Student: The target is an HK97 gp10 family phage protein from Streptomyces: MAGFTWNEQEVQFVLYGAEGPVVRFVERLTGRTRDACESLCPKRTGQTSRSFRTEVRVEGQTVTGRVWSEDPVVRWLEEGTGIFGPTGRRIFPVRARVLRWEDRGQVFYAPSVAGMRAQPFMKRALTVGARPFPVRDGR

The starting design is this 76-residue minibinder: MKSIKIFNNPNGKSAATIKLHMFLDGTEKGFRMRVSLYLESEEGKEELKEYDNPEDGLDDDELKAIKKLLKKAKKQ

Structure prediction before any mutation:
């Protein structure tokens, strides 16, 4: 019985080619995830919801799609801040004696604030966009 | 002071990542696929799901099309 071989050039194109079907498939999933991020992002201004960027890269035998934002508000929303965020500590002023902020036309002052609870919309966006690969709640 | 106070959290990029590792497995059946779905920042990542050979359990038209193209790349 004869063995088999692979057309190595065709395999490289299909699996890893920049114009190949695997890269295009990952581009579609990544784009859906980006669209879901824009849709699910908590309503603030149009700037934050439109800050998501996409990248698809081939490195070795891996095709990676990423949706990210450099807007720090996105991370604050996803992870929370202050006692609810990564530090677990209240937020204090850096160069002032008190914090000052405005909310719905009112100005507030405090020596510290507790922070904001997480709104992990990017996790939900990945669930929508990464179909057919369902995402479980893993927290 | 007239400015909104900066939250004292480490800032970094927040990313949702879909990672496909596809390769030939040396058998007559052809290839394997590993899929990782995770969230990441500059400080670390949270892996949400990892699949080994999910194509066997998924009835997806695009994955089927990719399998067909790989079968055409096999020679006797």

Where do they meet?

Tutor: The binder's first strand pairs with the target's strand from Q61 to S69. Its sheet and helix cover a hydrophobic target surface that includes W6, L15, V22, F25, L126 and F133. All the structures and binding changes here are computed by a model, not measured. Each mutant is compared with the parent, the best design so far. Substitutions are always in the binder, and the partners we name are the target's.

Student: Take I18M/K74R. I18 lies in the pairing strand against L29, L126 and A130, while the helix residue K74 touches F4 and W6.

Tutor: It ranks lower. M18 trades L126 for F133, and R74 keeps the same partners. Flexible methionine may fit less snugly than isoleucine, but either substitution could be responsible.

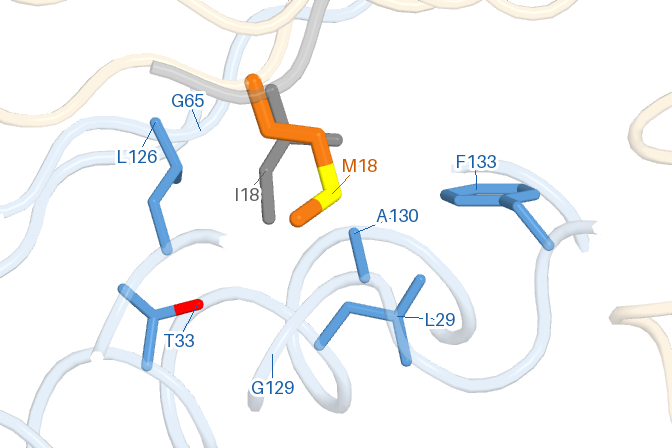
I18M near target L29, L126 and F133, with the old side chain gray, the new one orange and target residues blue. The close-ups each come from a single predicted structure, whose polar contacts are dashed; the text goes by what most predictions agree on, which may be fewer bonds.

Student: What about A15W/L20K? Both are in that strand, A15 against W68 and L20 against F25 and V26.

Tutor: Predicted affinity falls sharply, and the model finds no reliable binding arrangement. Burying lysine's charge is probably costly, though tryptophan's bulk may also interfere.

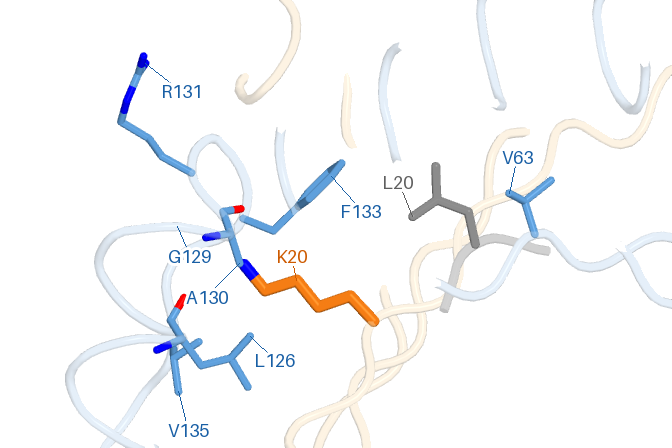
L20K laid onto the parent's pose, near target V63, L126 and F133.

Student: L20E/T27W gives that leucine the opposite charge and changes a loop threonine that grazes F4.

Tutor: It ranks far lower, again without a dependable pose. The greasy surface at F25 and V26 probably suits neither charge, although both mutants carry a second substitution.

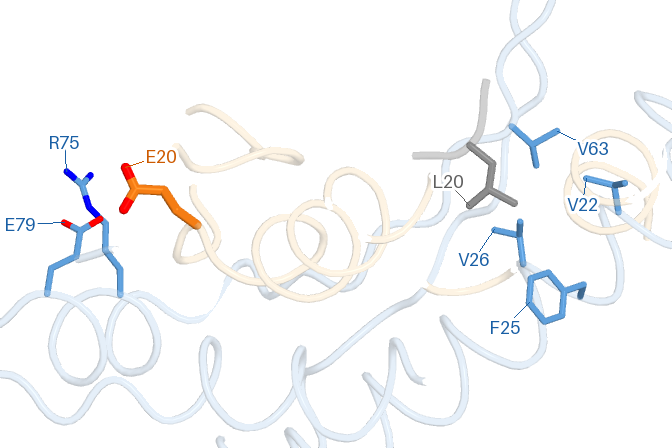
L20E laid onto the parent's pose, near target V22, F25 and V26.

Student: And A15N/F23V? A15 rests on W68, and F23, further along the strand, brushes L15, Y16 and Q61.

Tutor: The pair is predicted to be strongly deleterious. N15 hydrogen-bonds to R66, V23 only grazes Q61, and the binder shifts, losing the backbone bond from its S14 to S69. The new hydrogen bonds apparently cannot make up for the disturbed pairing.

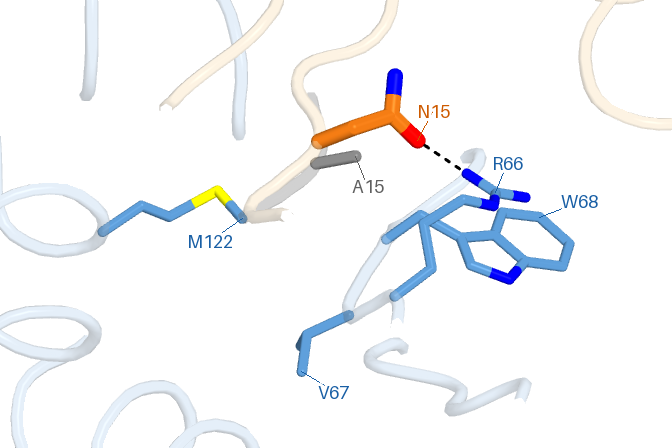
A15N with target R66, V67 and W68.

Student: V35F/K74W adds two aromatic rings. V35, in the second strand, touches F133, and K74 touches F4 and W6.

Tutor: Predicted affinity drops steeply, and no convincing complex emerges. One or both rings may be too large, even with aromatic neighbors.

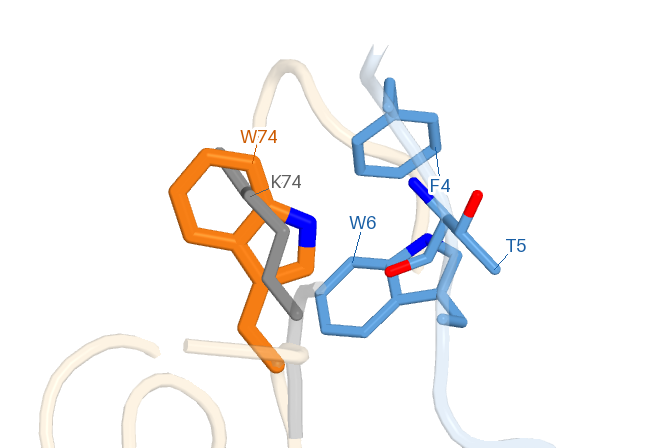
K74W with target F4, T5 and W6.

Student: What does S14P do? This loop serine, just before the pairing strand, makes a backbone hydrogen bond with S69.

Tutor: It ranks much lower, with no trustworthy pose. Proline lacks an amide hydrogen and restricts the backbone, which likely spoils the entry into the strand.

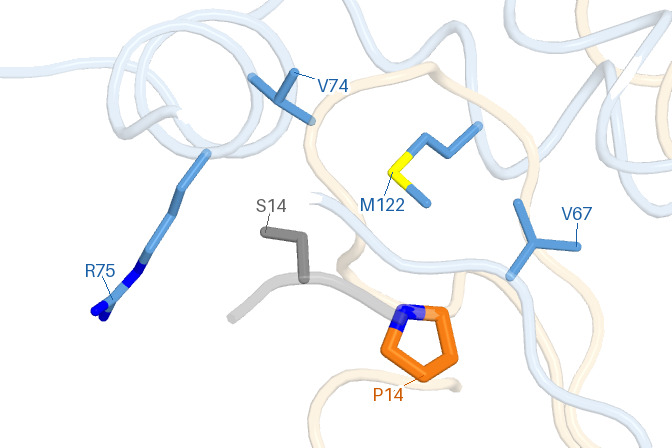
S14P laid onto the parent's pose, near target V67, V74 and R75.

Student: How about L24E, where the end of that strand meets W6 and V11?

Tutor: It is predicted to be highly deleterious. E24 loses both partners and only skims F4 as the binder shifts. A carboxylate probably prefers water to this nonpolar patch.

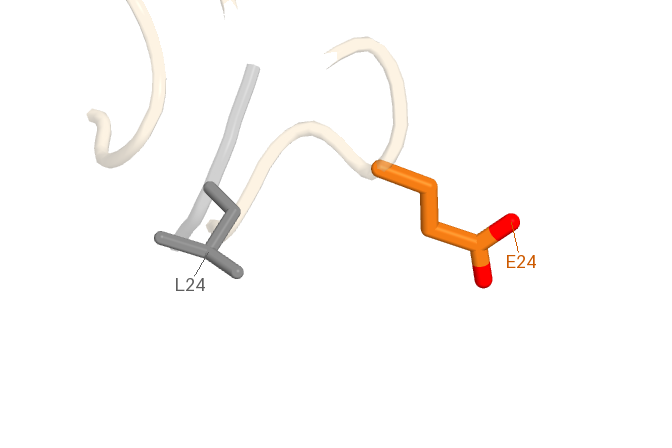
L24E, with the parent laid onto the new pose and no target residue close enough to draw.

Student: L48Y changes a third-strand leucine that lies against K123 and V135.

Tutor: That ranks far lower. The binder docks differently, with Y48 against G138 and R139. The original site may have no room for the ring.

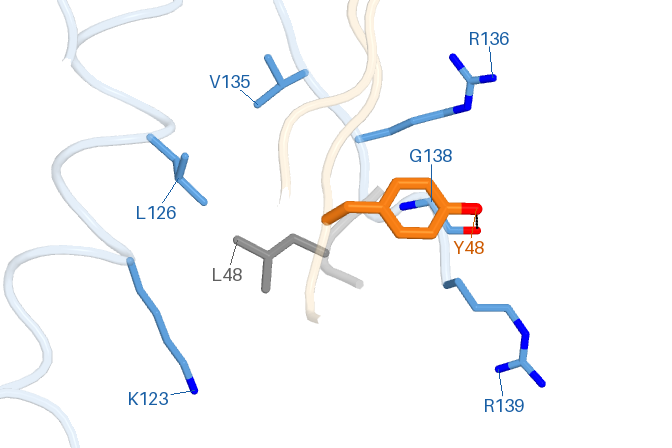
L48Y with target K123, V135, G138 and R139.

Student: With L20F, the residue facing F25 and V26 stays hydrophobic. How does it fare?

Tutor: Predicted affinity falls. F20 keeps both partners and adds side-chain contact with V63, but the binder shifts and loses hydrogen bonds to S69 and R75. Size seems to matter here as well as hydrophobicity.

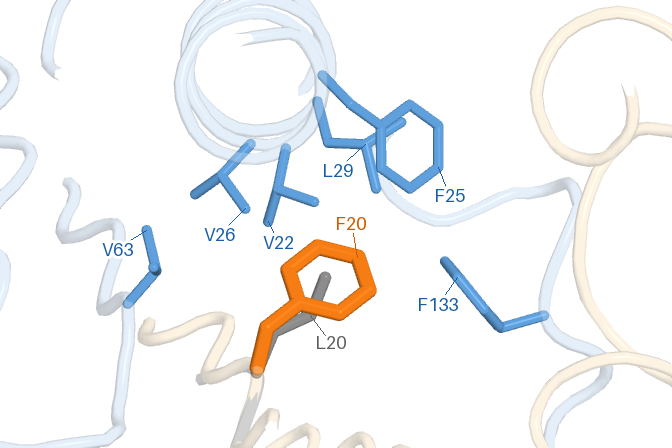
L20F with target F25, V26 and V63.

Student: And K5F/L24N? K5, in a loop, lightly touches L99 and R100, while L24 sits on W6 and V11.

Tutor: It ranks much lower. F5 finds no lasting partner, and N24 retains only W6. Together with L24E, this suggests position 24 needs a nonpolar side chain, though K5F may contribute.

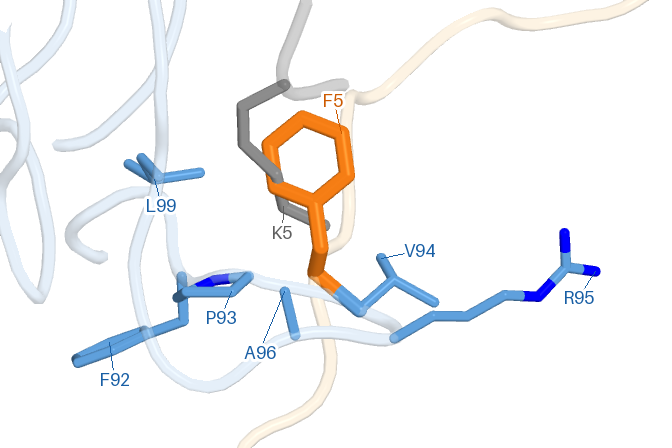
K5F, with the parent laid onto the new pose, near target P93, V94 and L99.

Student: L48I swaps the leucine beside K123 and V135 for its isomer.

Tutor: It ranks higher and becomes the parent. I48 keeps K123 but loses V135, so the contacts don't explain the gain. Isoleucine's preference for strands might help.

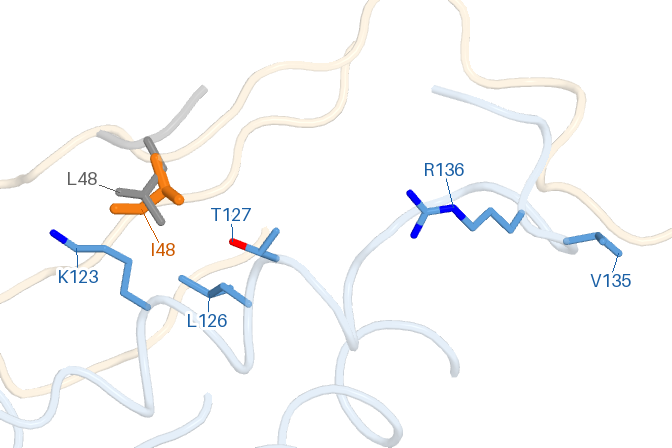
L48I with target K123, L126 and V135.

Student: What about N9E/L20Y? In this parent, the loop residue N9 grazes R75, and L20 touches V22, F25 and V26.

Tutor: Predicted affinity falls a long way. E9 has no stable partner, and Y20 keeps only V26 in a shifted pose. As with phenylalanine, the ring may fit poorly, but N9E could share the blame.

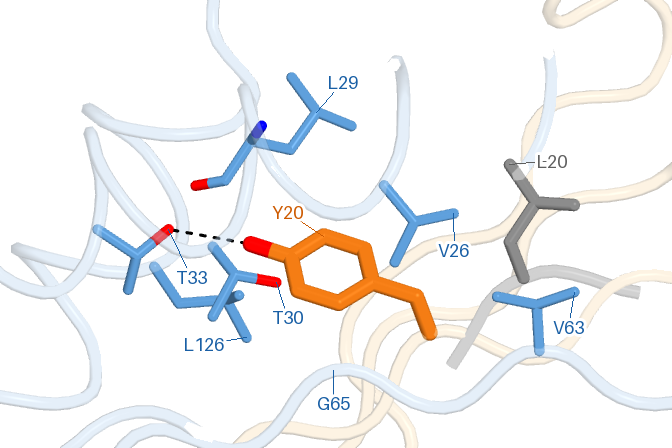
L20Y, with the parent laid onto the new pose, near target V26, L29 and V63.

Student: M22K replaces a pairing-strand methionine that rests on L15 and V22.

Tutor: It is predicted to be severely deleterious. K22 makes no lasting contact, and the binder moves, breaking the backbone bond between its A16 and V67. The hydrophobic patch likely cannot accommodate the charge.

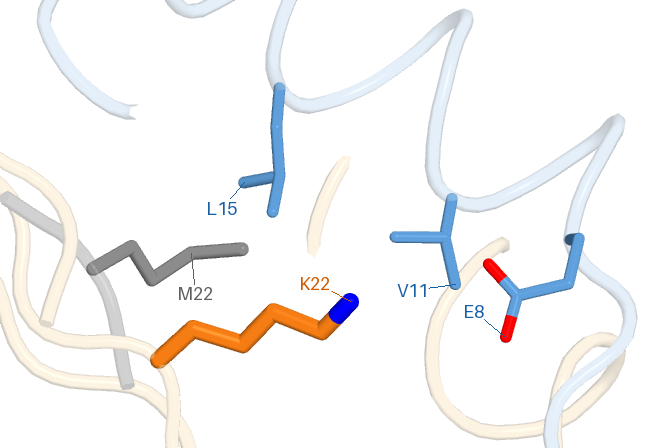
M22K, with the parent laid onto the new pose, near target E8, V11 and L15.

Student: K2L/N9D involves two loop residues. K2 has no regular partner, and N9 only brushes R75.

Tutor: It ranks far lower. Neither new residue holds a target contact, so the contacts offer little explanation. Both mutants with an acid at position 9 fare badly, but neither isolates it.

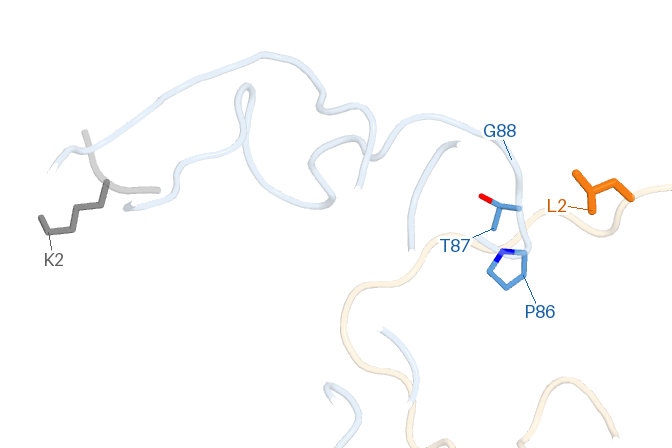
K2L, with the parent laid onto the new pose, near target P86, T87 and G88.

Student: And E40Y/E62A? E40, in the second strand, forms a salt bridge with R66. E62, in the helix, forms one with R28 and touches F25.

Tutor: The pair is predicted to be neutral, so the parent stays. In a shifted pose, Y40 lies against E78 and hydrogen-bonds to it, while A62 meets P21 and V22. These contacts may offset the lost bridges, or the bridges may be worth little.

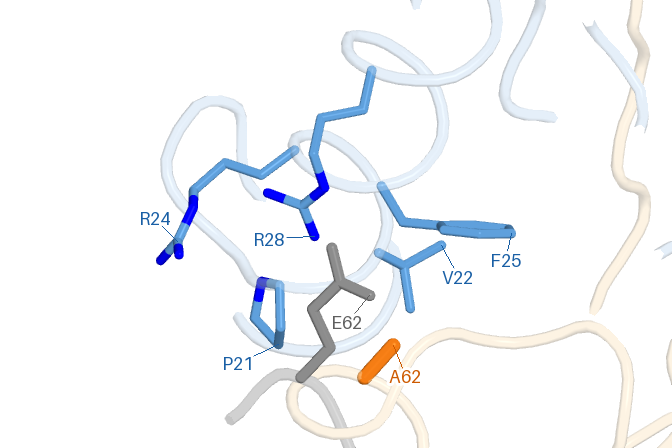
E62A with target P21, V22, F25 and R28.

Student: What happens with A16K? This strand alanine pairs its backbone with V67 and points toward L126.

Tutor: Predicted affinity plunges, and the model cannot place the binder with confidence. A long, charged side chain probably doesn't fit where a methyl group sat.

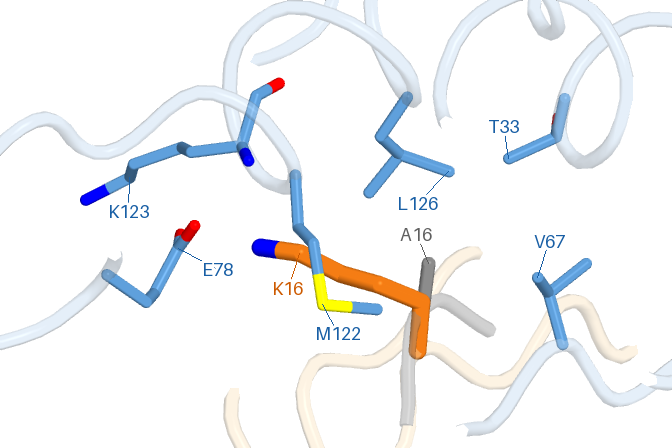
A16K with target V67, M122 and L126.

Student: L39H changes a second-strand leucine lying against M122 and K123.

Tutor: It ranks about the same and is not kept. H39 holds on to K123 and exchanges M122 for a hydrogen bond with E78. Having a polar partner within reach may be why histidine is tolerated.

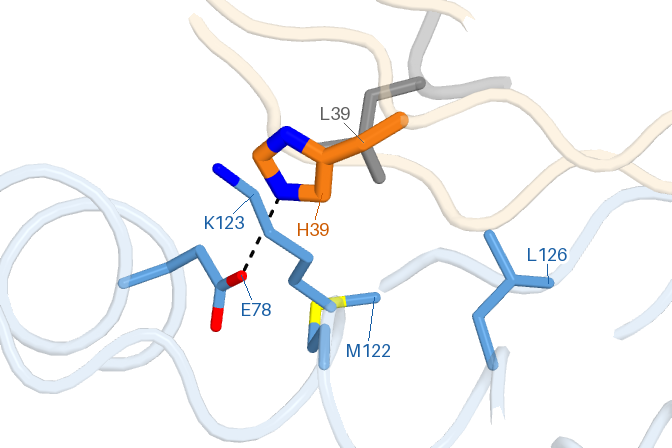
L39H with target E78, M122 and K123.

Student: How about M22I/L58F? M22 touches L15 and V22, and L58, in the loop before the helix, touches F25.

Tutor: Predicted affinity rises, and this becomes the parent. The pose shifts, with I22 against L15 and Y16 and its backbone bonded to Q61, while F58 covers V22 and F25. Closer hydrophobic packing is a plausible cause, but neither substitution can be credited alone.

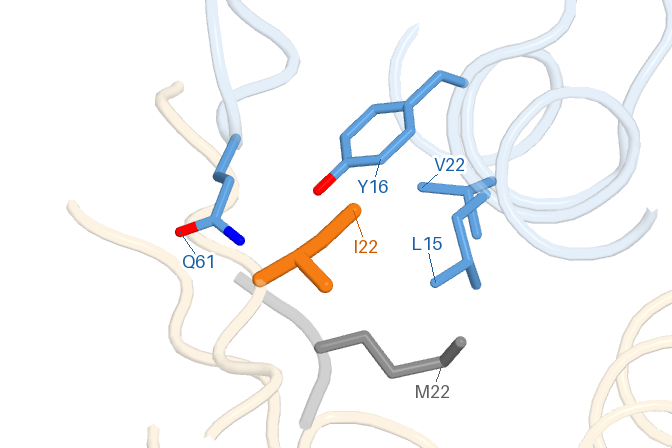
M22I with target L15, Y16, V22 and Q61.

Student: And L69I? That helix leucine now reaches W6, E10, V11, V14 and L15.

Tutor: It ranks lower. I69 keeps V14 and L15 and gains P21, but loses the others. Branching next to the backbone suits helices less well and may limit its reach.

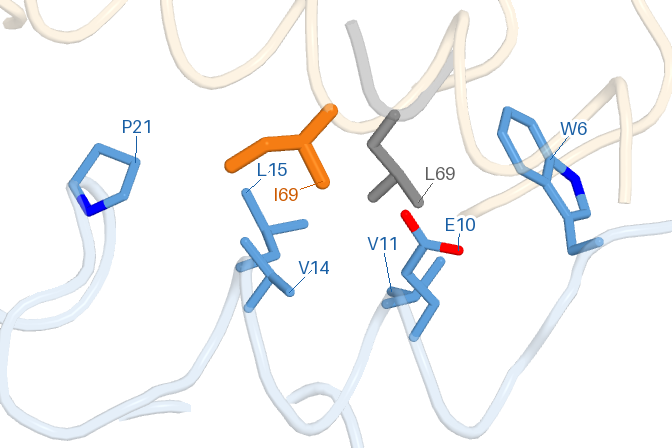
L69I with target W6, V11, V14, L15 and P21.

Student: Which design comes out best overall?

Tutor: The one carrying M22I/L48I/L58F, which ranks far higher than the start and has a confidently predicted interface: MKSIKIFNNPNGKSAATIKLHIFLDGTEKGFRMRVSLYLESEEGKEEIKEYDNPEDGFDDDELKAIKKLLKKAKKQ

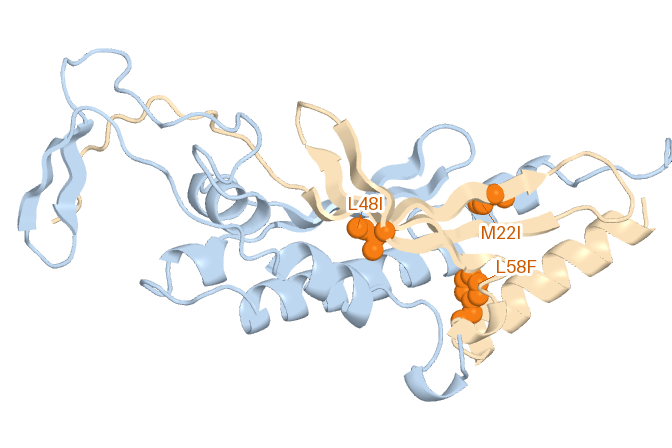
The final complex, with the target pale blue, the binder pale orange and side chains that differ from the start as orange spheres.

Student: So what does this target want from a binder?

Tutor: The predictions favor a strand that pairs with target Q61, V63, G65 and V67 and presents nonpolar side chains of the proper size. In the binder, that means a small residue at 16, leucine at 20 and 24, and probably isoleucine at 18. Isoleucine at 22 together with phenylalanine at 58 suits the target's L15, Y16, V22 and F25. Isoleucine is preferred at binder position 48 and leucine at 69, while 39, 40 and 62 appear more forgiving.

The predictions argue against charges at binder positions 16, 20, 22 and 24, aromatic rings at 20 and 48, and proline at 14.